Target, a bacterial BrnT family toxin: MRAISSIKWTEENVQHIARHGIRPEEVEEVCFNEDNVPFIRSGRENLHYVFGRTYSGRFLFVVAKFARHGEARVITARDMNTWEKNYFKKRGK

Starting binder: DDFDDAVVLRRIRRLKISKAGRRFVRRLVKTEGRKAAIRIVRELLRALRAGDLRKAMAIYRAAQAKDPNFVTQREFWKVLHLLRKQLKQ

Predicted starting complex, target first:
Amino acid sequence: MRAISSIKWTEENVQHIARHGIRPEEVEEVCFNEDNVPFIRSGRENLHYVFGRTYSGRFLFVVAKFARHGEARVITARDMNTWEKNYFKKRGK
Amino acid sequence: DDFDDAVVLRRIRRLKISKAGRRFVRRLVKTEGRKAAIRIVRELLRALRAGDLRKAMAIYRAAQAKDPNFVTQREFWKVLHLLRKQLKQ
């Protein structure tokens, strides 16, 4: 799996996720969580759908687009709905 | 001071057991020098004890600004994970 090493933040994508009450550090917590490894689905056009938790326990859904050298851009991020939380809980079963 | 130099140096030594920790310390010392690296790790430990991840990320960005080849966000979050484990013991 091609892993995300860094997220490139722009004013535009920071402002976009802020509309959902999400800060850049929360997205990084989810993507790089060593205690609760995120569940990641690959999509078309280098899109990745990231299901994970912050260290405070918040359930986030992140859409990221891969670029070269492990860098990714965040397309959007939001809280999971109930179905997504259940989906995430079952991911290793 | 909870984090005198001896305590910080012990935390740094433990960090260097891991590959990510060794890379982090090496890059930080190369860019900032040994004394500044100790002060920076102390600030990082204080931020983690306070649960202040915004401060921790500000520390990362300041180091990255001085060294374009500084560790990646993934490597830094692994360092944070290792330090947090040390603090919880």
């Amino acid at each position: 799996m091609r892993a995300i090493s860094s997220i490139k933040w722009t004013e535009e994508n920071v402002q976009h996720i802020a509309r959902h009450g999400i800060r850049p550090e929360e997205v990084e917590e989810v993507c790089f969580n060593e205690d609760n490894v995120p569940f990641i689905r690959s999509g078309r056009e280098n899109l990745h759908y990231v299901f994970g938790r912050t260290y405070s326990g918040r359930f986030l859904f992140v859409v990221a687009k891969f670029a070269r050298h492990g860098e990714a851009r965040v397309i959007t991020a939001r809280d999971m709905n109930t179905w997504e939380k259940n989906y995430f809980k079952k991911r290793g079963k | 001071d909870d984090f005198d130099d001896a305590v910080v140096l012990r935390r740094i030594r433990r960090l260097k057991i891991s590959k990510a920790g060794r890379r982090f310390v090496r890059r930080l010392v190369k860019t900032e020098g040994r004394k500044a690296a100790i002060r920076i790790v102390r600030e990082l430990l204080r931020a983690l004890r306070a649960g202040d991840l915004r401060k921790a990320m500000a520390i990362y960005r300041a180091a990255q600004a001085k060294d374009p080849n500084f560790v990646t966000q993934r490597e830094f979050w692994k360092v944070l994970h290792l330090l947090r484990k040390q603090l919880k013991q």

All structures and changes in binding described here are computed predictions, not measurements.

## Round 1: Arg74Tyr

Binder Arg74, in helix 5, hydrogen-bonds to the backbone of target Ile4, pairs backbone to backbone with Ser5, and rests against Ser5 and Phe32. With tyrosine here, predicted affinity decreases.

Tyr74 keeps the Ser5 and Phe32 contacts but loses the Ile4 bond, and binder residues 54, 72 and 73 each lose a contact. Arginine's long, flexible hydrogen-bond donor probably reaches that backbone as a rigid ring cannot.

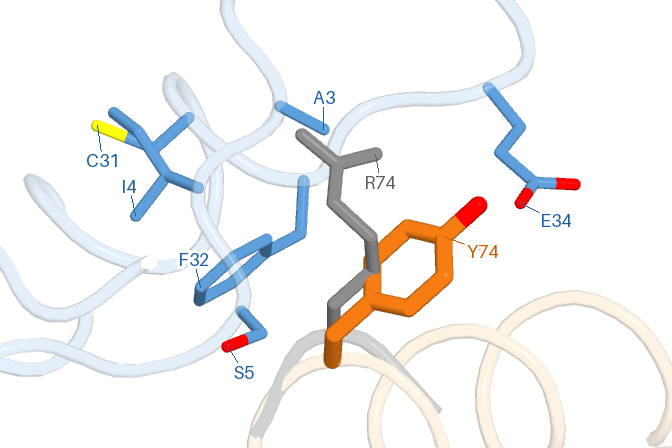
Arg74Tyr near target Ile4, Ser5 and Phe32, with the old side chain gray, the new one orange and target residues blue. Each close-up shows one of several predicted models, with close polar atoms joined by dashes; a bond that most other predictions lack is treated as absent in the text.

## Round 2: Arg74Val

Valine replaces the same arginine, the partner of target Ile4, Ser5 and Phe32. Predicted affinity decreases sharply.

No reliable bound structure emerges. Valine is short and has no side-chain donor, so it presumably gives up the Ile4 bond and much of the packing.

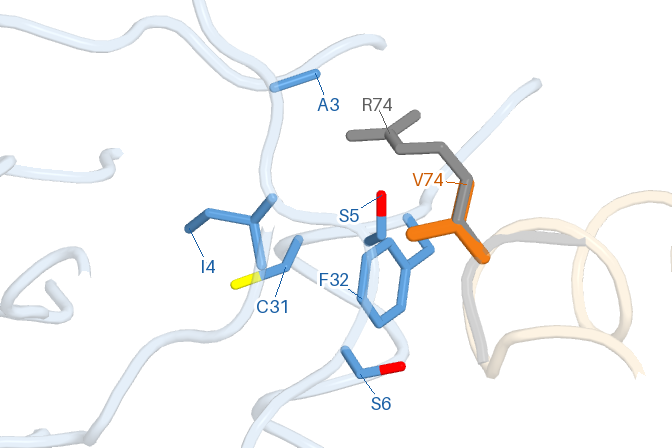
Arg74Val, overlaid on the incumbent's pose, near target Ile4, Ser5 and Phe32.

## Round 3: Trp77Phe

Binder Trp77, also in helix 5, lies against target Glu28, Glu29, Phe32 and Tyr55 and hydrogen-bonds to Glu28. Phenylalanine brings an increase in predicted affinity, and this design becomes the incumbent.

Phe77 touches the same four residues without the hydrogen bond. The smaller aromatic ring may fit more comfortably beside the target's Phe32 and Tyr55.

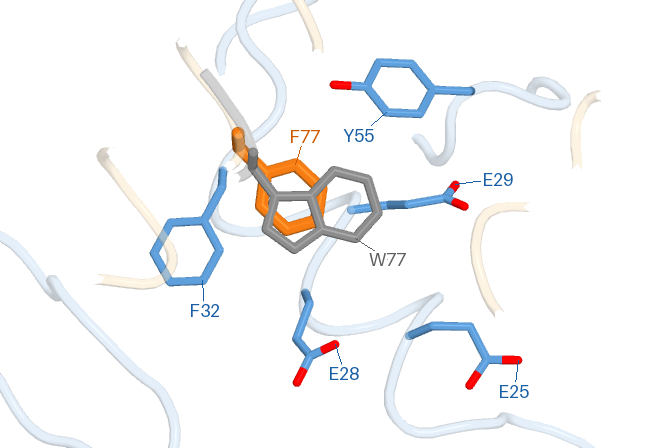
Trp77Phe among target Glu28, Glu29, Phe32 and Tyr55.

## Round 4: Arg54Pro, Lys78Ile, His81Phe

In helix 4, binder Arg54 touches target Glu25 and the like-charged Arg23. In helix 5, Lys78 and His81 touch target Glu34, and His81 hydrogen-bonds to Asp35. Together the changes cause a large decrease in predicted affinity.

The binder cannot be placed with confidence. Proline may disrupt helix 4, and two hydrophobic side chains are poor partners for an acidic loop, but these effects cannot be separated.

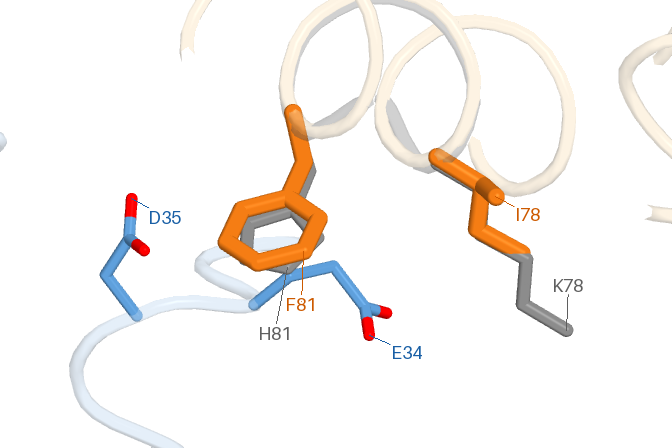
His81Phe and Lys78Ile, overlaid on the incumbent's pose, near target Glu34 and Asp35.

## Round 5: Ile17Lys

Binder Ile17, in helix 1, has no lasting contact with the target. Predicted affinity is essentially unchanged by lysine, and the incumbent stays.

Lys17 makes no steady contact either, so its charge is probably too distant to matter.

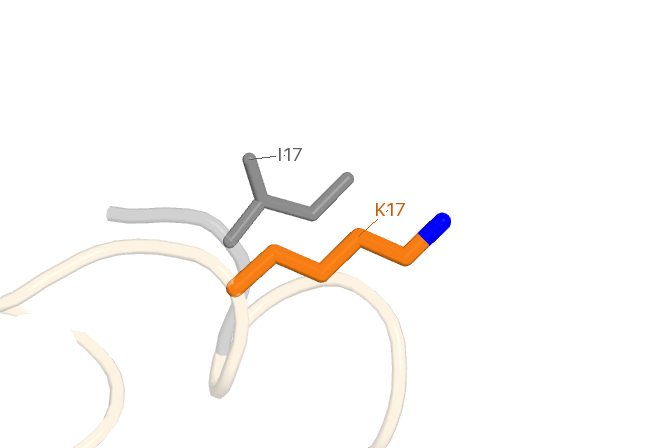
Ile17Lys, with no target residue near enough to draw.

## Round 6: Arg54Gln, Phe77Pro, His81Asn

These changes replace the binder's partners for target Arg23 and Glu25 (Arg54), the patch around Phe32 (Phe77), and Glu34 and Asp35 (His81). Predicted affinity decreases steeply.

The complex has no dependable arrangement. Proline is a plausible culprit, since it removes the aromatic ring and tends to break helices, though the other changes may contribute.

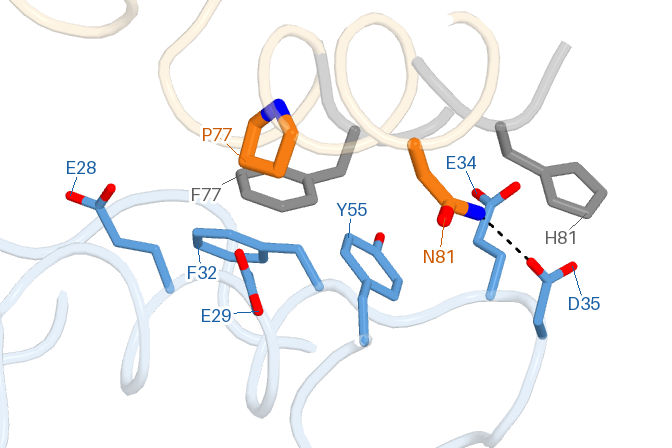
Phe77Pro and His81Asn with target Glu28, Glu29, Phe32, Glu34, Asp35 and Tyr55.

## Round 7: Arg54Lys, Arg74Gln, Phe77Leu

Binder Arg54 meets target Arg23 and Glu25, Arg74 bonds to Ile4 and Ser5, and Phe77 covers the Phe32 patch. The result is a large decrease in predicted affinity.

The binding mode becomes uncertain. Each change keeps some chemistry, whether charge, hydrogen bonding or hydrophobicity, so exact length and shape may matter at one or more of these sites.

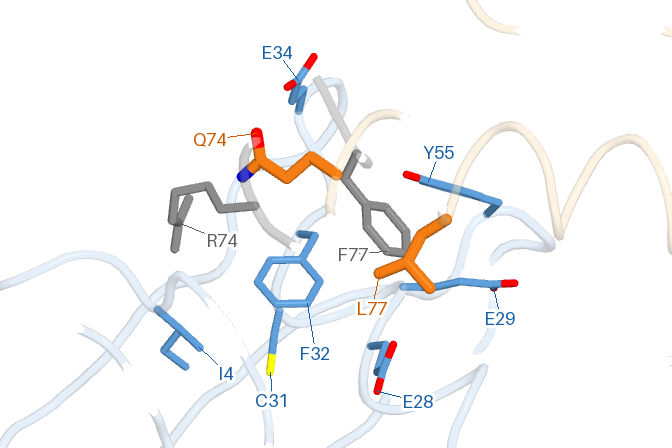
Arg74Gln and Phe77Leu with target Ile4, Glu28, Glu29, Phe32 and Tyr55.

## Round 8: Arg74Tyr

Tyrosine again replaces the arginine that holds target Ile4, Ser5 and Phe32, now with Phe77 in the binder. Predicted affinity decreases greatly.

This time no trustworthy complex forms. Loss of the Ile4 bond is again the likely cause, although the contacts do not explain the heavier penalty.

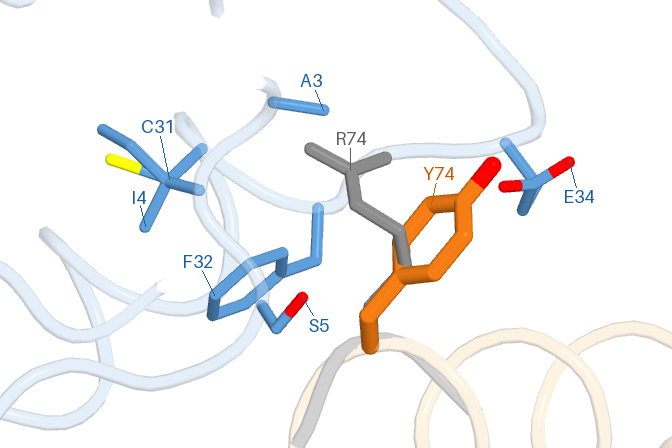
Arg74Tyr, overlaid on the incumbent's pose, near target Ile4, Ser5 and Phe32.

## Round 9: Arg54Tyr, Arg74Ile, His81Lys

The outgoing binder residues contact target Arg23 and Glu25 (Arg54), Ile4, Ser5 and Phe32 (Arg74), and Glu34 and Asp35 (His81). A steep decrease in predicted affinity follows.

No convincing placement is found. Given the single changes at position 74, losing that arginine could be enough, so little can be concluded about the other two.

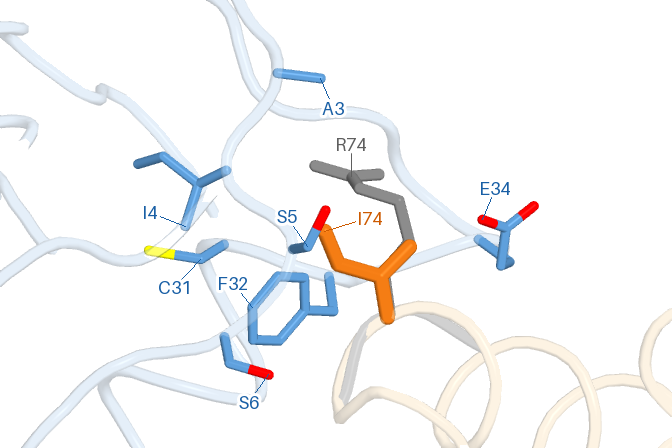
Arg74Ile, overlaid on the incumbent's pose, near target Ile4, Ser5 and Phe32.

## Round 10: Met57Val

Binder Met57, in helix 4, leans on target Glu25. With valine, predicted affinity decreases.

Val57 still touches Glu25, while binder Gln73 gains a hydrogen bond to target Glu28 and Arg84 a salt bridge to Asp35. These contacts do not account for the decrease. Valine's branching next to the backbone may suit the helix less well.

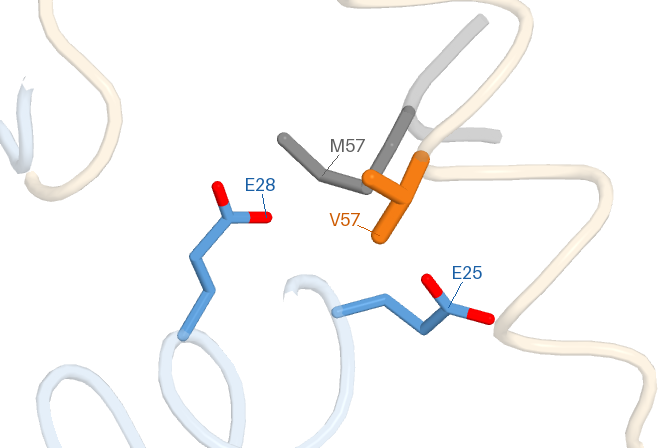
Met57Val near target Glu25 and Glu28.

## Round 11: Thr72Val

Binder Thr72, in the loop before helix 5, touches target Ser5. Valine swaps its hydroxyl for a methyl group, and predicted affinity decreases sharply.

The binder no longer has a well-defined position. The Ser5 contact alone hardly explains this. Perhaps the hydroxyl caps helix 5, helping to position Gln73 and Arg74.

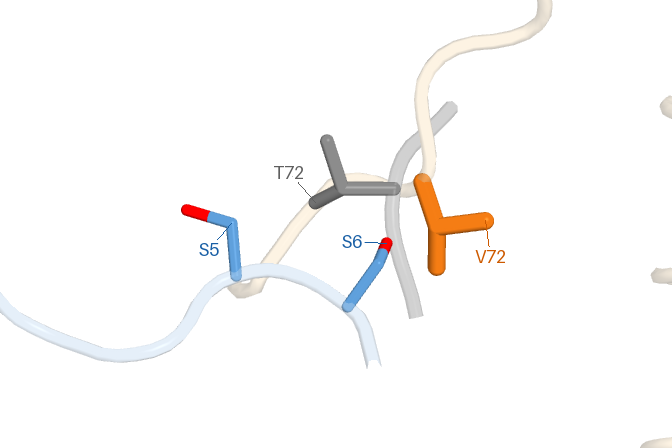
Thr72Val, overlaid on the incumbent's pose, near target Ser5 and Ser6.

## Round 12: Lys16Arg, Leu53Met, His81Arg

Binder Lys16, in helix 1, has no steady target contact. Leu53, in helix 4, touches target Glu25 and Glu29, while His81 touches Glu34 and hydrogen-bonds to Asp35. Predicted affinity increases greatly, and all three changes enter the incumbent.

Arg16 remains off the interface, and Met53 lies against Glu29 and Tyr55. Arg81 touches both Glu34 and Asp35 and forms a salt bridge with Asp35, as binder Arg84 now does too. Better charge pairing and methionine's flexible reach are both plausible reasons, but neither is tested alone.

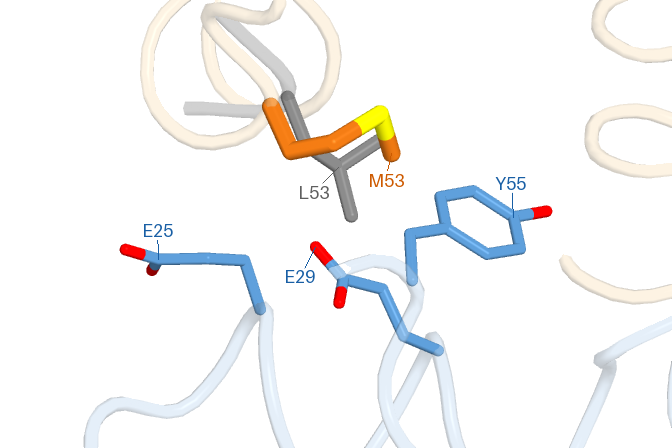
Leu53Met with target Glu25, Glu29 and Tyr55.

## Round 13: Arg54His, Arg61Tyr, Phe77Leu

In the new incumbent, helix 4 residues Arg54 and Arg61 form salt bridges with target Glu25 and Glu28, respectively, and Phe77 covers the Phe32 patch. These replacements give a large decrease in predicted affinity.

How the variant would dock is unclear. It gives up two positive charges facing an acidic helix, plus an aromatic ring, and any of these losses could matter.

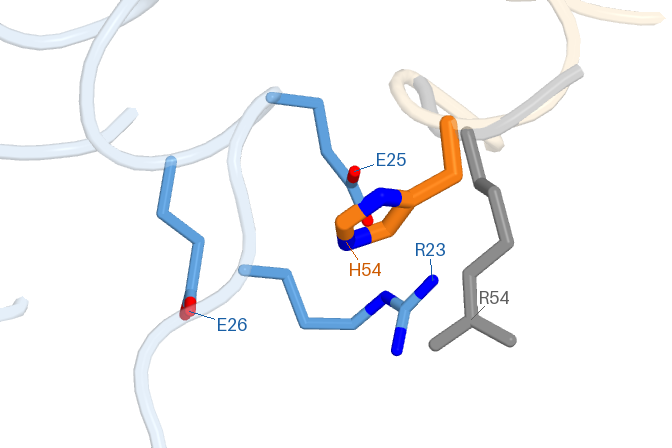
Arg54His, overlaid on the incumbent's pose, near target Arg23, Glu25 and Glu26.

## Round 14: Glu43Ala, Lys78Arg, Leu82Phe

Binder Glu43 (helix 3) and Leu82 (helix 5) lack steady target contacts, while Lys78 touches target Glu34. Predicted affinity holds about level, so the incumbent stands.

Ala43 and Phe82 also stay clear of the target. Arg78 adds a salt bridge to Glu34, but binder Met57 loses touch with target Glu25, and Gln73 with Ile7. The gain and losses may cancel.

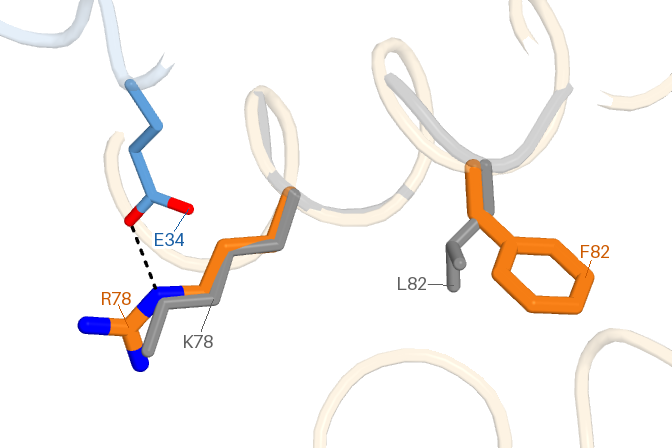
Lys78Arg and Leu82Phe near target Glu34.

## Round 15: Met57Ile, Arg61Ile, Arg74Asn

Binder Met57 touches target Glu25, Arg61 pairs with Glu28, and Arg74 holds Ile4, Ser5 and Phe32. Predicted affinity decreases steeply.

No credible bound structure results. Asparagine is probably too short to stand in for Arg74, and isoleucine cannot keep the Glu28 salt bridge, though the share of each change is unknown.

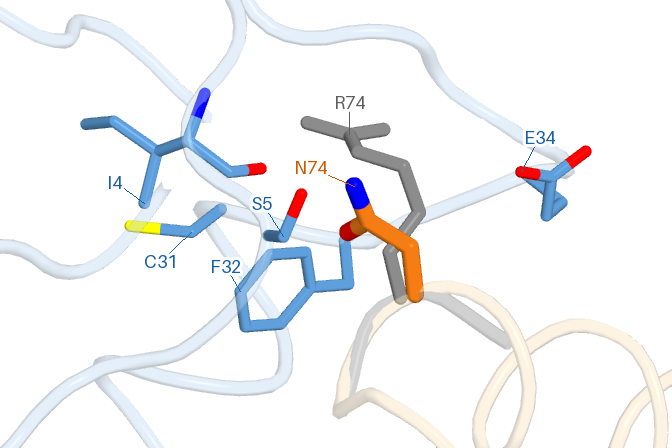
Arg74Asn, overlaid on the incumbent's pose, near target Ile4, Ser5 and Phe32.

## Round 16: Arg54Tyr, Gln73Ile, Arg81Lys

Binder Gln73, in helix 5, hydrogen-bonds with target Ser5, Ser6, Ile7 and Glu28 and touches Phe32. Arg54 and Arg81 form salt bridges with Glu25 and Asp35, respectively. The combination produces a large decrease in predicted affinity.

Ile73 merely touches Glu28 and Phe32, Tyr54 touches Glu25, and Lys81 contacts Glu34, bonding to its backbone. Both salt bridges vanish, as do the Ser5 contacts of binder Thr72 and Arg74's backbone. This broad loss of polar pairing likely explains the result.

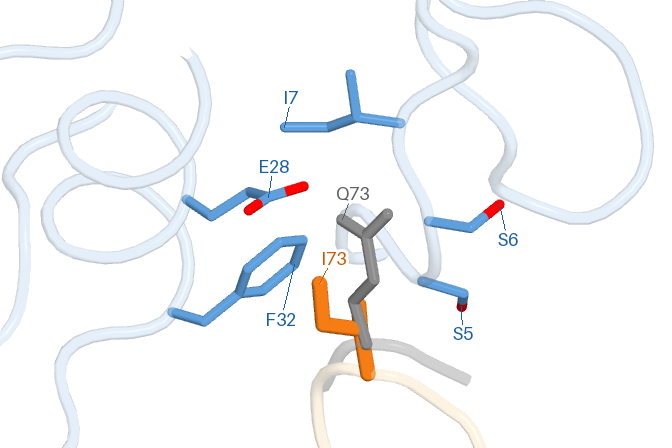
Gln73Ile with target Ser5, Ser6, Ile7, Glu28 and Phe32.

## Round 17: Ala62Ser, Thr72Leu, Gln73Asn

Binder Ala62, in helix 4, makes no steady target contact. Thr72 touches target Ser5, and Gln73 bonds to Ser5, Ser6, Ile7 and Glu28. Predicted affinity decreases greatly.

Ser62 stays off the interface, Leu72 touches Glu28, and Asn73 only rests on Ser6. Helix 4 contacts shift too, with Arg54 no longer lying against target Arg23 and Glu25. The shorter amide, the missing threonine hydroxyl, or both may unseat the binder.

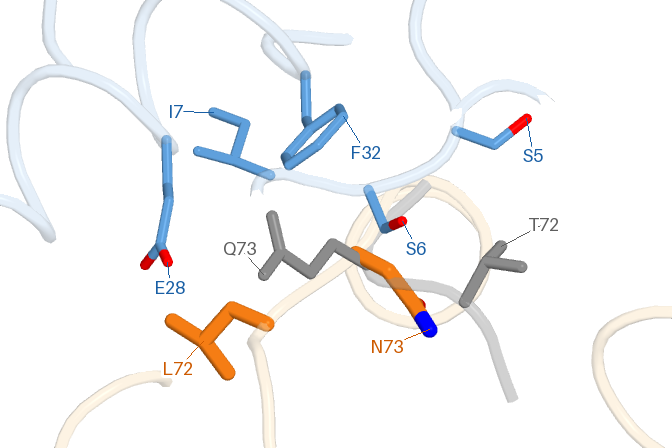
Gln73Asn and Thr72Leu with target Ser5, Ser6, Ile7, Glu28 and Phe32.

## The final design

The best design is the incumbent from round 12, carrying Lys16Arg, Leu53Met, Trp77Phe and His81Arg. Its predicted affinity is far above the starting binder's, and its interface is modelled with confidence.

Final binder: DDFDDAVVLRRIRRLRISKAGRRFVRRLVKTEGRKAAIRIVRELLRALRAGDMRKAMAIYRAAQAKDPNFVTQREFFKVLRLLRKQLKQ

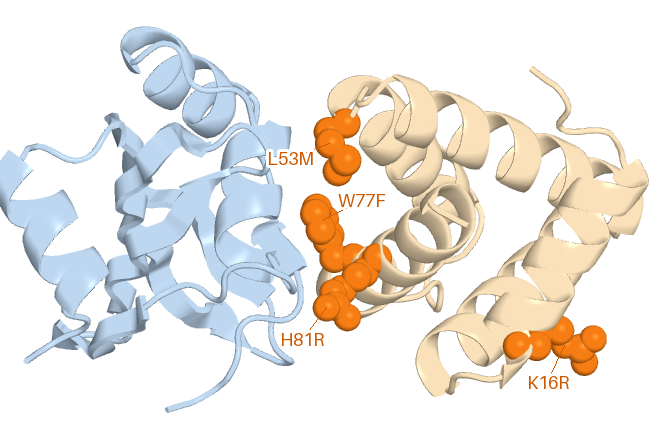
The final complex, with the target pale blue, the binder pale orange and side chains that differ from the start as orange spheres.

## What this target wants

The predictions favor a binder whose helices 4 and 5 do three things. First, they engage the target's Ile4 to Ile7 segment, largely through its backbone, using Thr72, Gln73 and Arg74. Single changes support threonine at 72 and arginine at 74, while the case for glutamine at 73 rests on its hydrogen bonds and on combined changes.

Second, they cover the patch formed by target Glu28, Glu29, Phe32 and Tyr55 with an aromatic ring at 77, where phenylalanine is preferred to tryptophan. Flexible methionines at 53 and 57 add packing nearby.

Third, they meet the target's acidic residues with positive charge: Arg54 at Glu25, Arg61 at Glu28, lysine or arginine 78 at Glu34, and Arg81 and Arg84 at Asp35. None of these positions is tested alone.

The predictions argue against replacing Arg74, putting a hydrophobic residue at 72 or putting valine at 57. Combinations that place proline in the interface helices or strip out these positive charges also fare poorly.